The target was an inner membrane protein from Gammaproteobacteria, possibly a single domain of it, with this sequence: MAFINEMRNLLTVAQAEHPGASSAIAEFIQTYKQAREDSDEGIRESAAFIARALQEYTRGWLDDDDIITLLEGQRDIALLRANNAQIALGSRIRSTIIRLIDIALASLVGAL

Its site was a largely helical surface, engaged by a 77-residue minibinder that started as: SEFEGYTEEEKELMRDYVAELRRRFAALVRAYRAAGASEDEIEKGEYKLLVSIFKELQAMGPKAKYKLLALEYFLRQ

Modelled complex:
């Protein structure tokens, strides 16, 4: 809950100052909620890991290089899992975990 | 099976790497506690060790494939 509240605060600030720039944060929140509700434990745990890593980054415990390394590593793992999974699970890994990581790398790292 | 779809030799290598990861994290936690670290400091140290592990695997390139899968298994434990 704390992570979602933190992301909502960022969305509120972005919408107030740059309404068109908030779409990435909103998509991240929607995708994160979807991943946390997935039936697959791996998807739920990967989403939780991503959230915790971003929280440690916003707290200053992880620098830019650390969070990029963790997110790229998680992306590599997610692709291996998706490529080895049955089609339906692989599709969900790509649409949730890969998407979360790509939004984070493109839009959140360096801005938080 | 914890590593379904791999040969028994590949599974053994992945189990060995999981055991190595367990030893590295346990040693880090033990060292931090001996130094009087708080639980927050230990958690930060664990994330830094994980960063180091990902850098090691990235340097290996394609050879790291089962180590990456073993690491994923370890992180879910």
């Amino acid at each position: 809950m704390a992570f979602i509240n933190e992301m909502r605060n960022l969305l509120t600030v972005a919408q107030a100052e740059h309404p068109g720039a908030s779409s990435a944060i909103a998509e991240f929140i929607q995708t994160y909620k979807q991943a946390r509700e997935d039936s697959d434990e791996g998807i739920r745990e990967s989403a939780a890991f991503i959230a915790r890593a971003l929280q440690e980054y916003t707290r200053g415990w992880l620098d830019d290089d650390d969070i990029i390394t963790l997110l790229e590593g998680q992306r590599d793992i997610a692709l291996l899992r998706a490529n080895n999974a049955q089609i339906a699970l692989g599709s969900r890994i790509r649409s949730t975990i890969i998407r979360l990581i790509d939004i984070a790398l493109a839009s959140l790292v360096g801005a938080l | 099976s914890e590593f379904e779809g791999y040969t028994e030799e590949e599974k053994e290598l992945m189990r060995d790497y999981v055991a190595e990861l367990r030893r590295r994290f346990a040693a880090l936690v033990r060292a931090y506690r001996a130094a009087g670290a708080s639980e927050d400091e230990i958690e930060k140290g664990e994330y830094k060790l994980l960063v180091s592990i990902f850098k090691e695997l990235q340097a290996m390139g394609p050879k790291a494939k089962y180590k990456l899968l073993a690491l994923e298994y370890f992180l879910r434990q």

On the target, Phe49, Trp61, Leu62, Leu70, Ile77 and Leu80 offered nonpolar surface among charged residues such as Glu56, Asp65, Asp66 and Arg81. All structures and binding outcomes described here were computed, and none was measured. Each design was built from the best one so far, the incumbent, and compared with it. Substituted residues always belong to the binder, and the partners they touch to the target.

The first design put tryptophan in place of Phe54, a helix 2 residue that rested against the target's Leu70, Gly73 and Ile77. With this substitution, predicted affinity fell sharply. No reliable bound arrangement emerged. Glycine leaves a shallow hollow on a helix, and the one at Gly73 may have been too small for the larger ring.

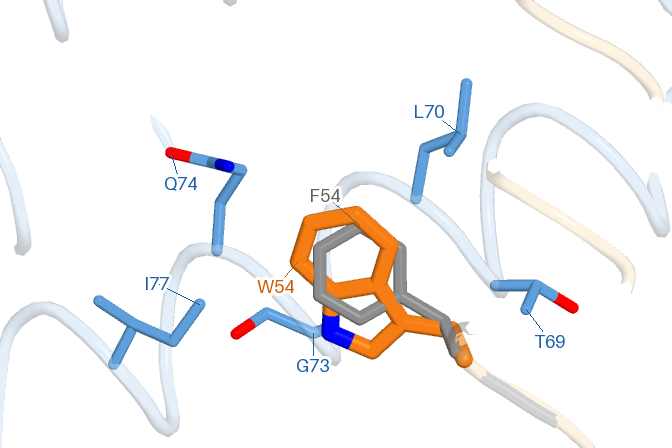
Tryptophan (orange) in place of Phe54 (gray), with target residues including Leu70, Gly73 and Ile77 in blue. Here and below, any dashes link polar atoms that lie close in one sampled model; the text follows the consensus of the predictions, so the two can differ.

Next came leucine in place of Val51, which touched Asp66, Thr69 and Leu70, and tryptophan in place of Leu68, which met Ile77 and Leu80 from helix 3. Afterwards, the binder was expected to hold the target far more loosely than the incumbent did. It could not be placed with confidence. Both side chains had grown, so either might have crowded the interface.

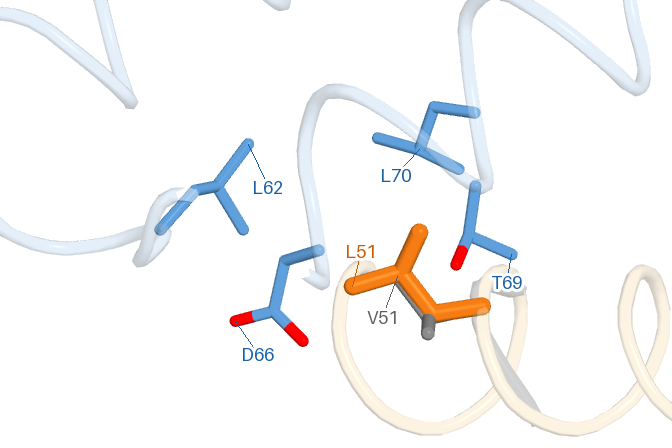
Leucine in place of Val51, overlaid on the earlier design's pose beside target Asp66, Thr69 and Leu70.

Another design had phenylalanine in place of Lys44, which lay in helix 2 against Trp61 of a target loop. Bearing this substitution, the binder was modelled to bind with roughly unchanged strength, and the incumbent stayed. The ring kept Trp61 and also reached Leu62, but lysine's hydrocarbon stem perhaps already supplied what packing was useful there.

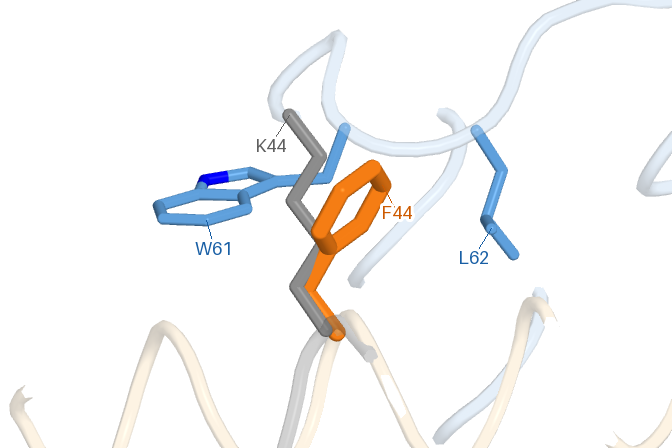
Phenylalanine in place of Lys44, beside target Trp61 and Leu62.

Phenylalanine in place of Lys44, next to Trp61, was then paired with isoleucine in place of Phe54, the ring over Leu70, Gly73 and Ile77. Computed affinity decreased. Phe44 touched Trp61, while Ile54 met Thr69, Leu70 and Gly73 but missed Ile77. Since Phe44 alone had been about neutral, isoleucine's shorter reach was the likelier cause.

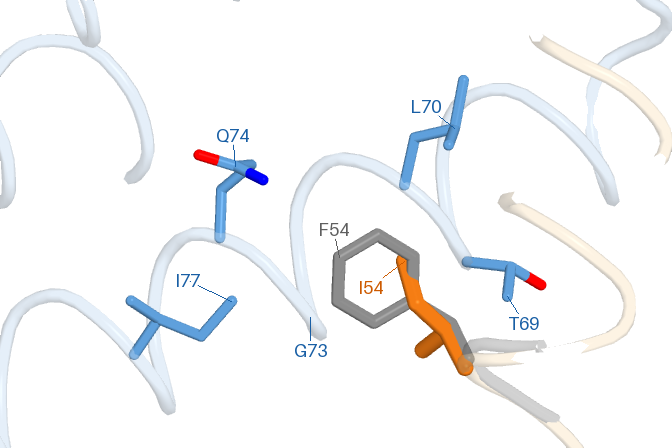
Isoleucine in place of Phe54, with target Thr69, Leu70, Gly73 and Ile77.

The following design put methionine in place of Phe54 and tyrosine in place of Leu68, altering two residues that shared the target's Ile77. Its predicted grip was much looser than the incumbent's, with no dependable bound structure. A flexible chain may have replaced the flat ring poorly, or tyrosine may have been too bulky.

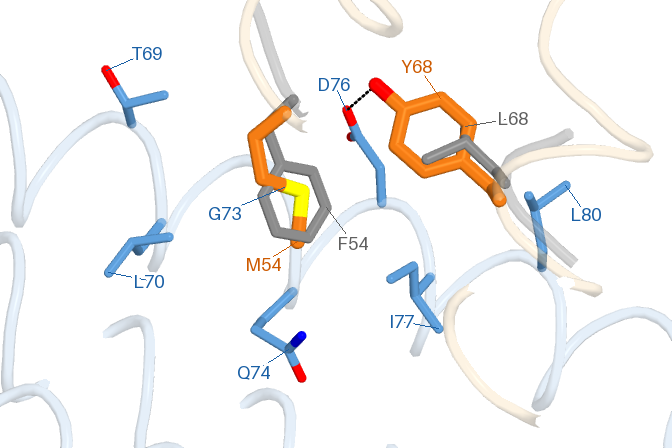
Methionine in place of Phe54 and tyrosine in place of Leu68, near target Leu70, Gly73, Ile77 and Leu80.

In a binder loop, phenylalanine went in place of Tyr6, which hydrogen-bonded to Asn84. So altered, the binder was predicted to bind less strongly. Phe6 made no lasting contact with the target. The two side chains differ only by a hydroxyl, which suggested that this group tethered the loop.

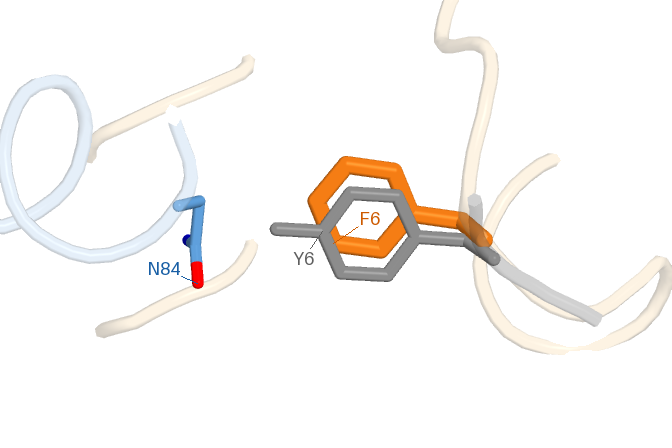
Phenylalanine in place of Tyr6, near target Asn84.

Histidine in place of Tyr6, the partner of Asn84, came with glutamine in place of Tyr47, which leaned from helix 2 on Phe49, Arg52 and Glu56. With this pair, modelled affinity increased, and the design became the incumbent. His6 had no stable partner, but Gln47 lay against Glu56 and hydrogen-bonded to it. Elsewhere, the binder's Glu43 reached Trp61 and its Arg76 formed a salt bridge with Glu45. These new contacts plausibly helped, though neither substitution was tested alone.

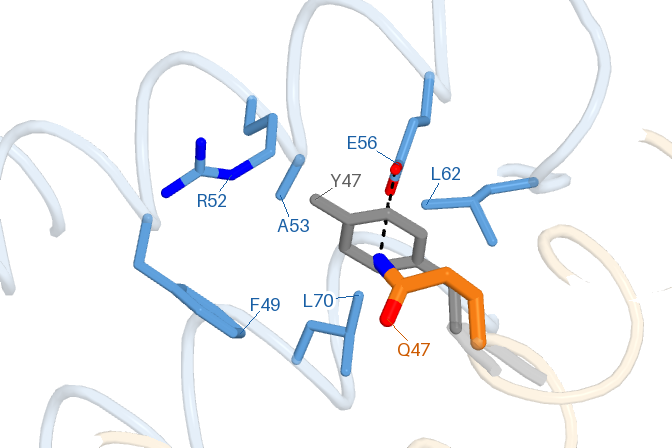
Glutamine in place of Tyr47, among target Phe49, Arg52 and Glu56.

On that background came lysine in place of Gln47, the partner of Glu56, and tyrosine in place of Lys55, which bridged from helix 2 to Asp65 and touched Thr69. After both, the binder was expected to hold on far more loosely than the incumbent. Its position on the target was uncertain. Giving up a hydrogen bond and a salt bridge together may have outweighed any attraction between Lys47 and Glu56.

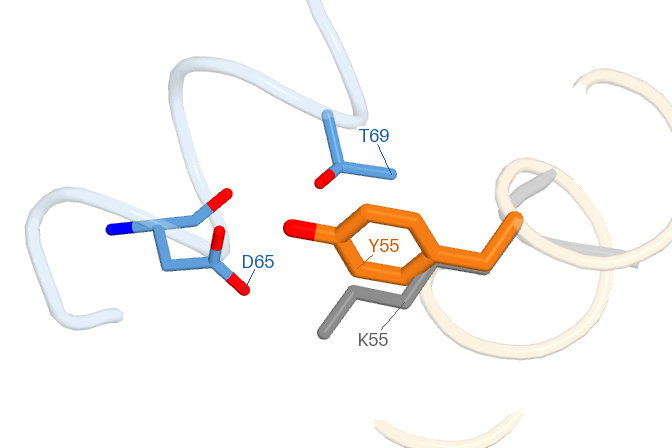
Tyrosine in place of Lys55, overlaid on the earlier design's pose beside target Asp65 and Thr69.

In helix 3, aspartate went in place of Lys65, which touched Leu80, and isoleucine in place of Glu72, which touched Ile77. Carrying these, the binder bound much less strongly in the prediction, and no trustworthy complex formed. Long charged residues can pack through their stems, a role the shorter or branched replacements perhaps could not fill.

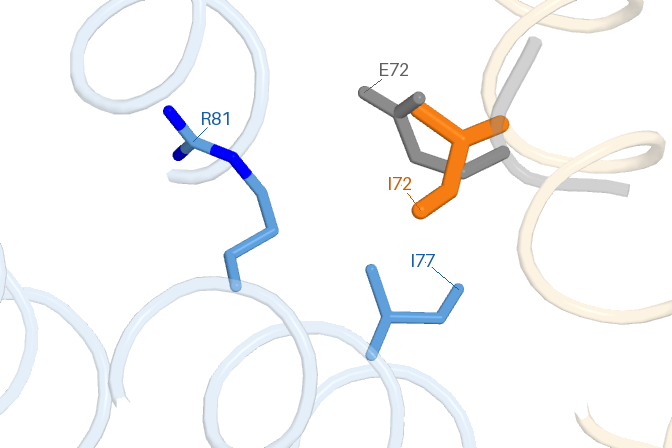
Isoleucine in place of Glu72, near target Ile77 and Arg81.

Isoleucine in place of Phe54, over Leu70, Gly73 and Ile77, was next combined with tryptophan in place of Arg76, which made salt bridges from helix 3 to Glu41 and Glu45. Predicted affinity dropped steeply, leaving no clear binding arrangement. Ile54 had already looked unfavorable, and the bulky, uncharged Trp76 may have added to the cost.

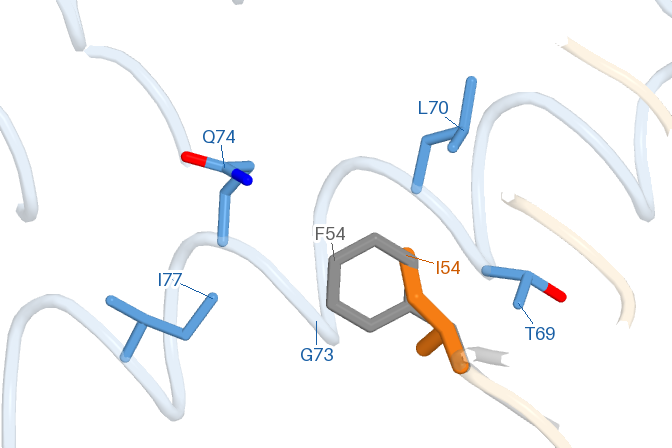
Isoleucine in place of Phe54, facing target Leu70, Gly73 and Ile77.

The next design had tyrosine in place of His6 and, in helix 1, serine in place of Ala31. Neither outgoing residue touched the target consistently. After these substitutions, the binder was modelled to hold on more tightly than the incumbent, and both were carried forward. Tyr6 only grazed Asn84, Ser31 found no regular partner, and the binder's Arg76 settled against Glu45. A benefit from tyrosine would fit the Phe6 result, but these contacts explained little.

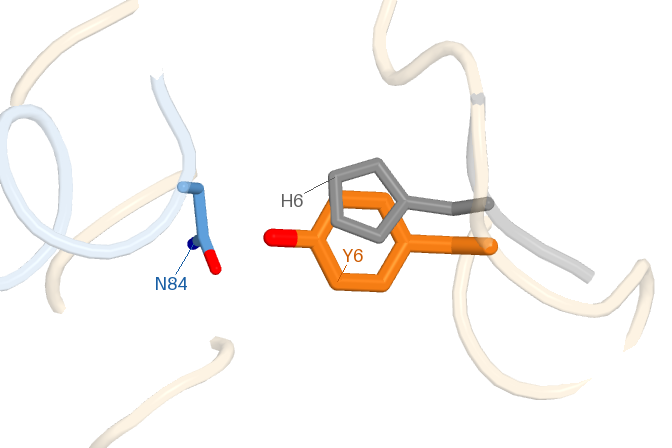
Tyrosine in place of His6, beside target Asn84.

Serine in place of Val51, which sat on Asp66, Thr69 and Leu70, accompanied phenylalanine in place of Leu68, which sat on Ile77 and Leu80. Bearing both, the binder was expected to bind far less strongly. Its contacts could not be assigned reliably. Serine offered less nonpolar surface, and the ring at 68 may have fitted badly, but their effects could not be separated.

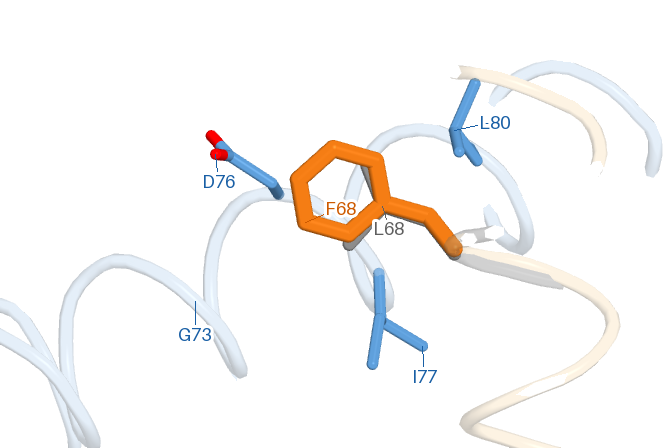
Phenylalanine in place of Leu68, overlaid on the earlier design's pose near target Ile77 and Leu80.

Isoleucine then went in place of Lys65, against Leu80, and lysine in place of Leu75, which brushed Phe49 from helix 3. Computed affinity decreased greatly. Yet Ile65 still touched Leu80, and Lys75 lay against Phe49. One possible cost was holding a charge beside a nonpolar ring, where it would lose some contact with water.

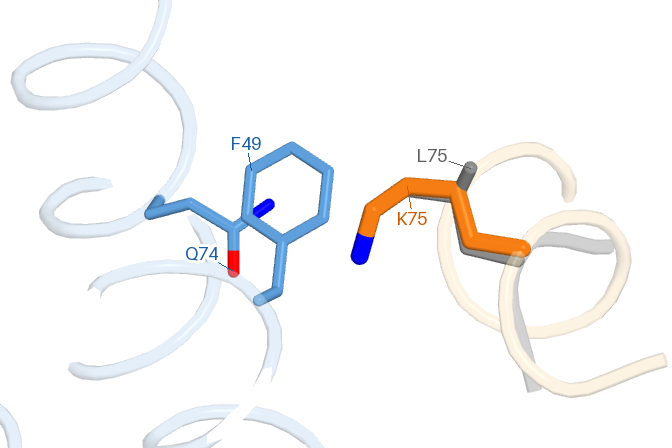
Lysine in place of Leu75, with target Phe49 and Gln74.

Histidine was tried in place of Gln47, the hydrogen-bond partner of Glu56. The resulting hold was predicted to be far looser than the incumbent's. His47 kept that bond and added Phe49 and Arg52. The binder's Glu43 moved from Trp61 to Arg52, its Lys48 gained Leu62 and its Leu68 gained Asp76, while its Lys65 and Arg76 lost their packing with Leu80 and Glu45, respectively. These mixed shifts did not clearly explain so large a loss.

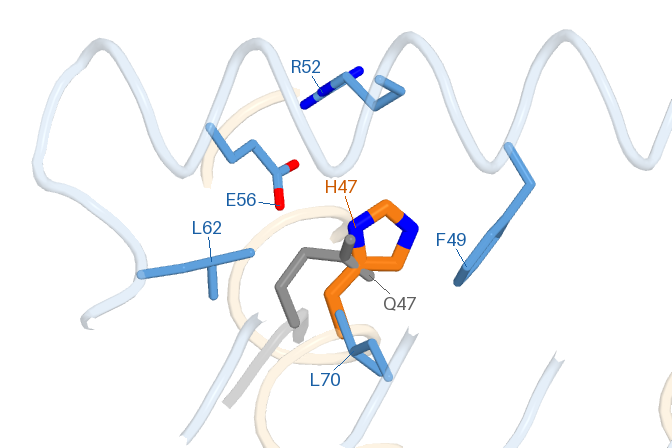
Histidine in place of Gln47, among target Phe49, Arg52 and Glu56.

Another helix 3 design put glycine in place of Leu69, which touched Leu80, and lysine in place of Glu72, which touched Ile77. With these, modelled binding was much weaker, and no convincing complex appeared. Glycine removes a side chain and tends to loosen helices, while lysine may have been repelled by the target's Arg81. Either could have been responsible.

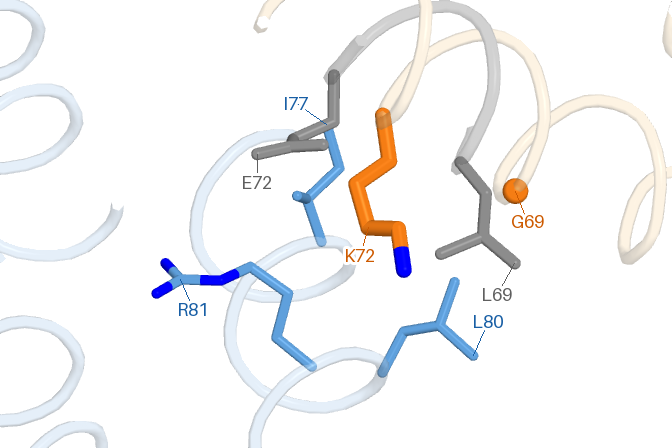
Lysine in place of Glu72 and glycine in place of Leu69, near target Ile77, Leu80 and Arg81.

Tryptophan was tried in place of Gln47, whose only partner was Glu56. Predicted affinity increased, making this design the incumbent. Trp47 spread across Phe49, Arg52, Ala53, Glu56, Trp61, Leu62 and Leu70. Filling this broad pocket apparently outweighed the lost hydrogen bond, the approach of the binder's Glu43 to the like-charged Glu56, and the loss of packing between its Arg76 and Glu45.

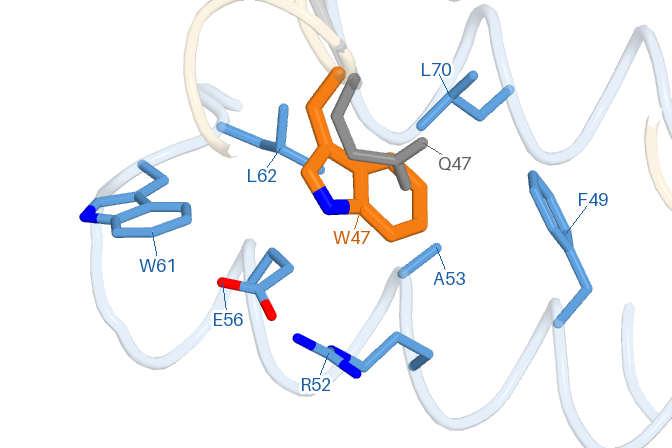
Tryptophan in place of Gln47, among target Phe49, Arg52, Glu56, Trp61 and Leu70.

Valine then went in place of Arg76, which formed a salt bridge with Glu41 but sat near the positive Arg81. The binder was expected to hold on about as tightly as the incumbent, which was retained. Val76 made no persistent contact, so losing an attraction and a repulsion may have roughly cancelled out.

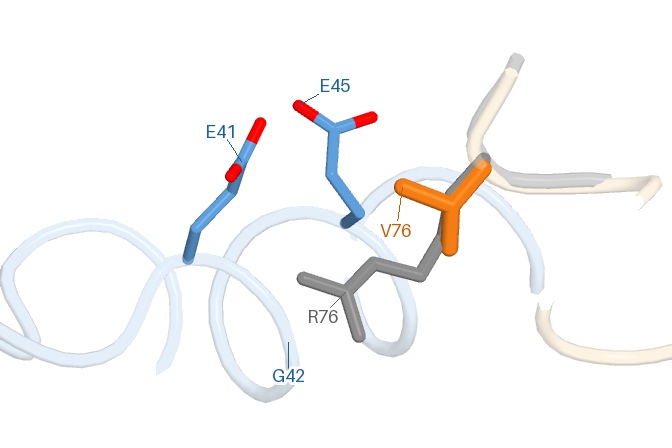
Valine in place of Arg76, near target Glu41, Gly42 and Glu45.

The best design overall, predicted to bind far better than the start, differed from it by serine in place of Ala31 and tryptophan in place of Tyr47: SEFEGYTEEEKELMRDYVAELRRRFAALVRSYRAAGASEDEIEKGEWKLLVSIFKELQAMGPKAKYKLLALEYFLRQ

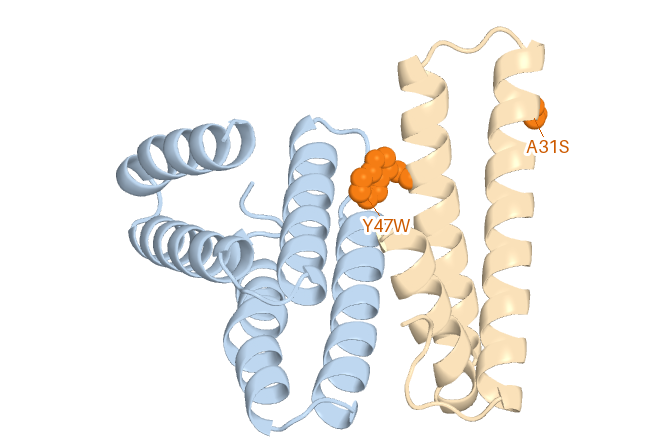
The whole final complex, with the target pale blue, the binder pale orange and the side chains that differ from the start as orange spheres.

The predictions favored a nonpolar core on binder helix 2, made of Trp47, Leu50, Val51 and Phe54. Position 47 did best with tryptophan spanning the target's Phe49, Trp61 and Leu70, and histidine showed that a ring alone was not enough. Position 54 preferred phenylalanine over the target's Gly73. On helix 3, the best design kept Leu68 and Leu69 on the patch formed by Ile77 and Leu80, and Leu75 on Phe49. Around this core, it had Tyr6 hydrogen-bonded to Asn84, and Asp40, Lys48 and Lys55 paired with the target's Arg59, Asp66 and Asp65, respectively. Binder positions 44 and 76 each tolerated a nonpolar replacement.

In the binder, the predictions argued against replacing Phe54, stripping the hydroxyl from Tyr6 or putting histidine at 47. Less certainly, because these substitutions came in pairs, they also disfavored aromatic rings at 68, glycine at 69, lysine at 47 or 75, and replacing Val51, Lys55, Lys65 or Glu72.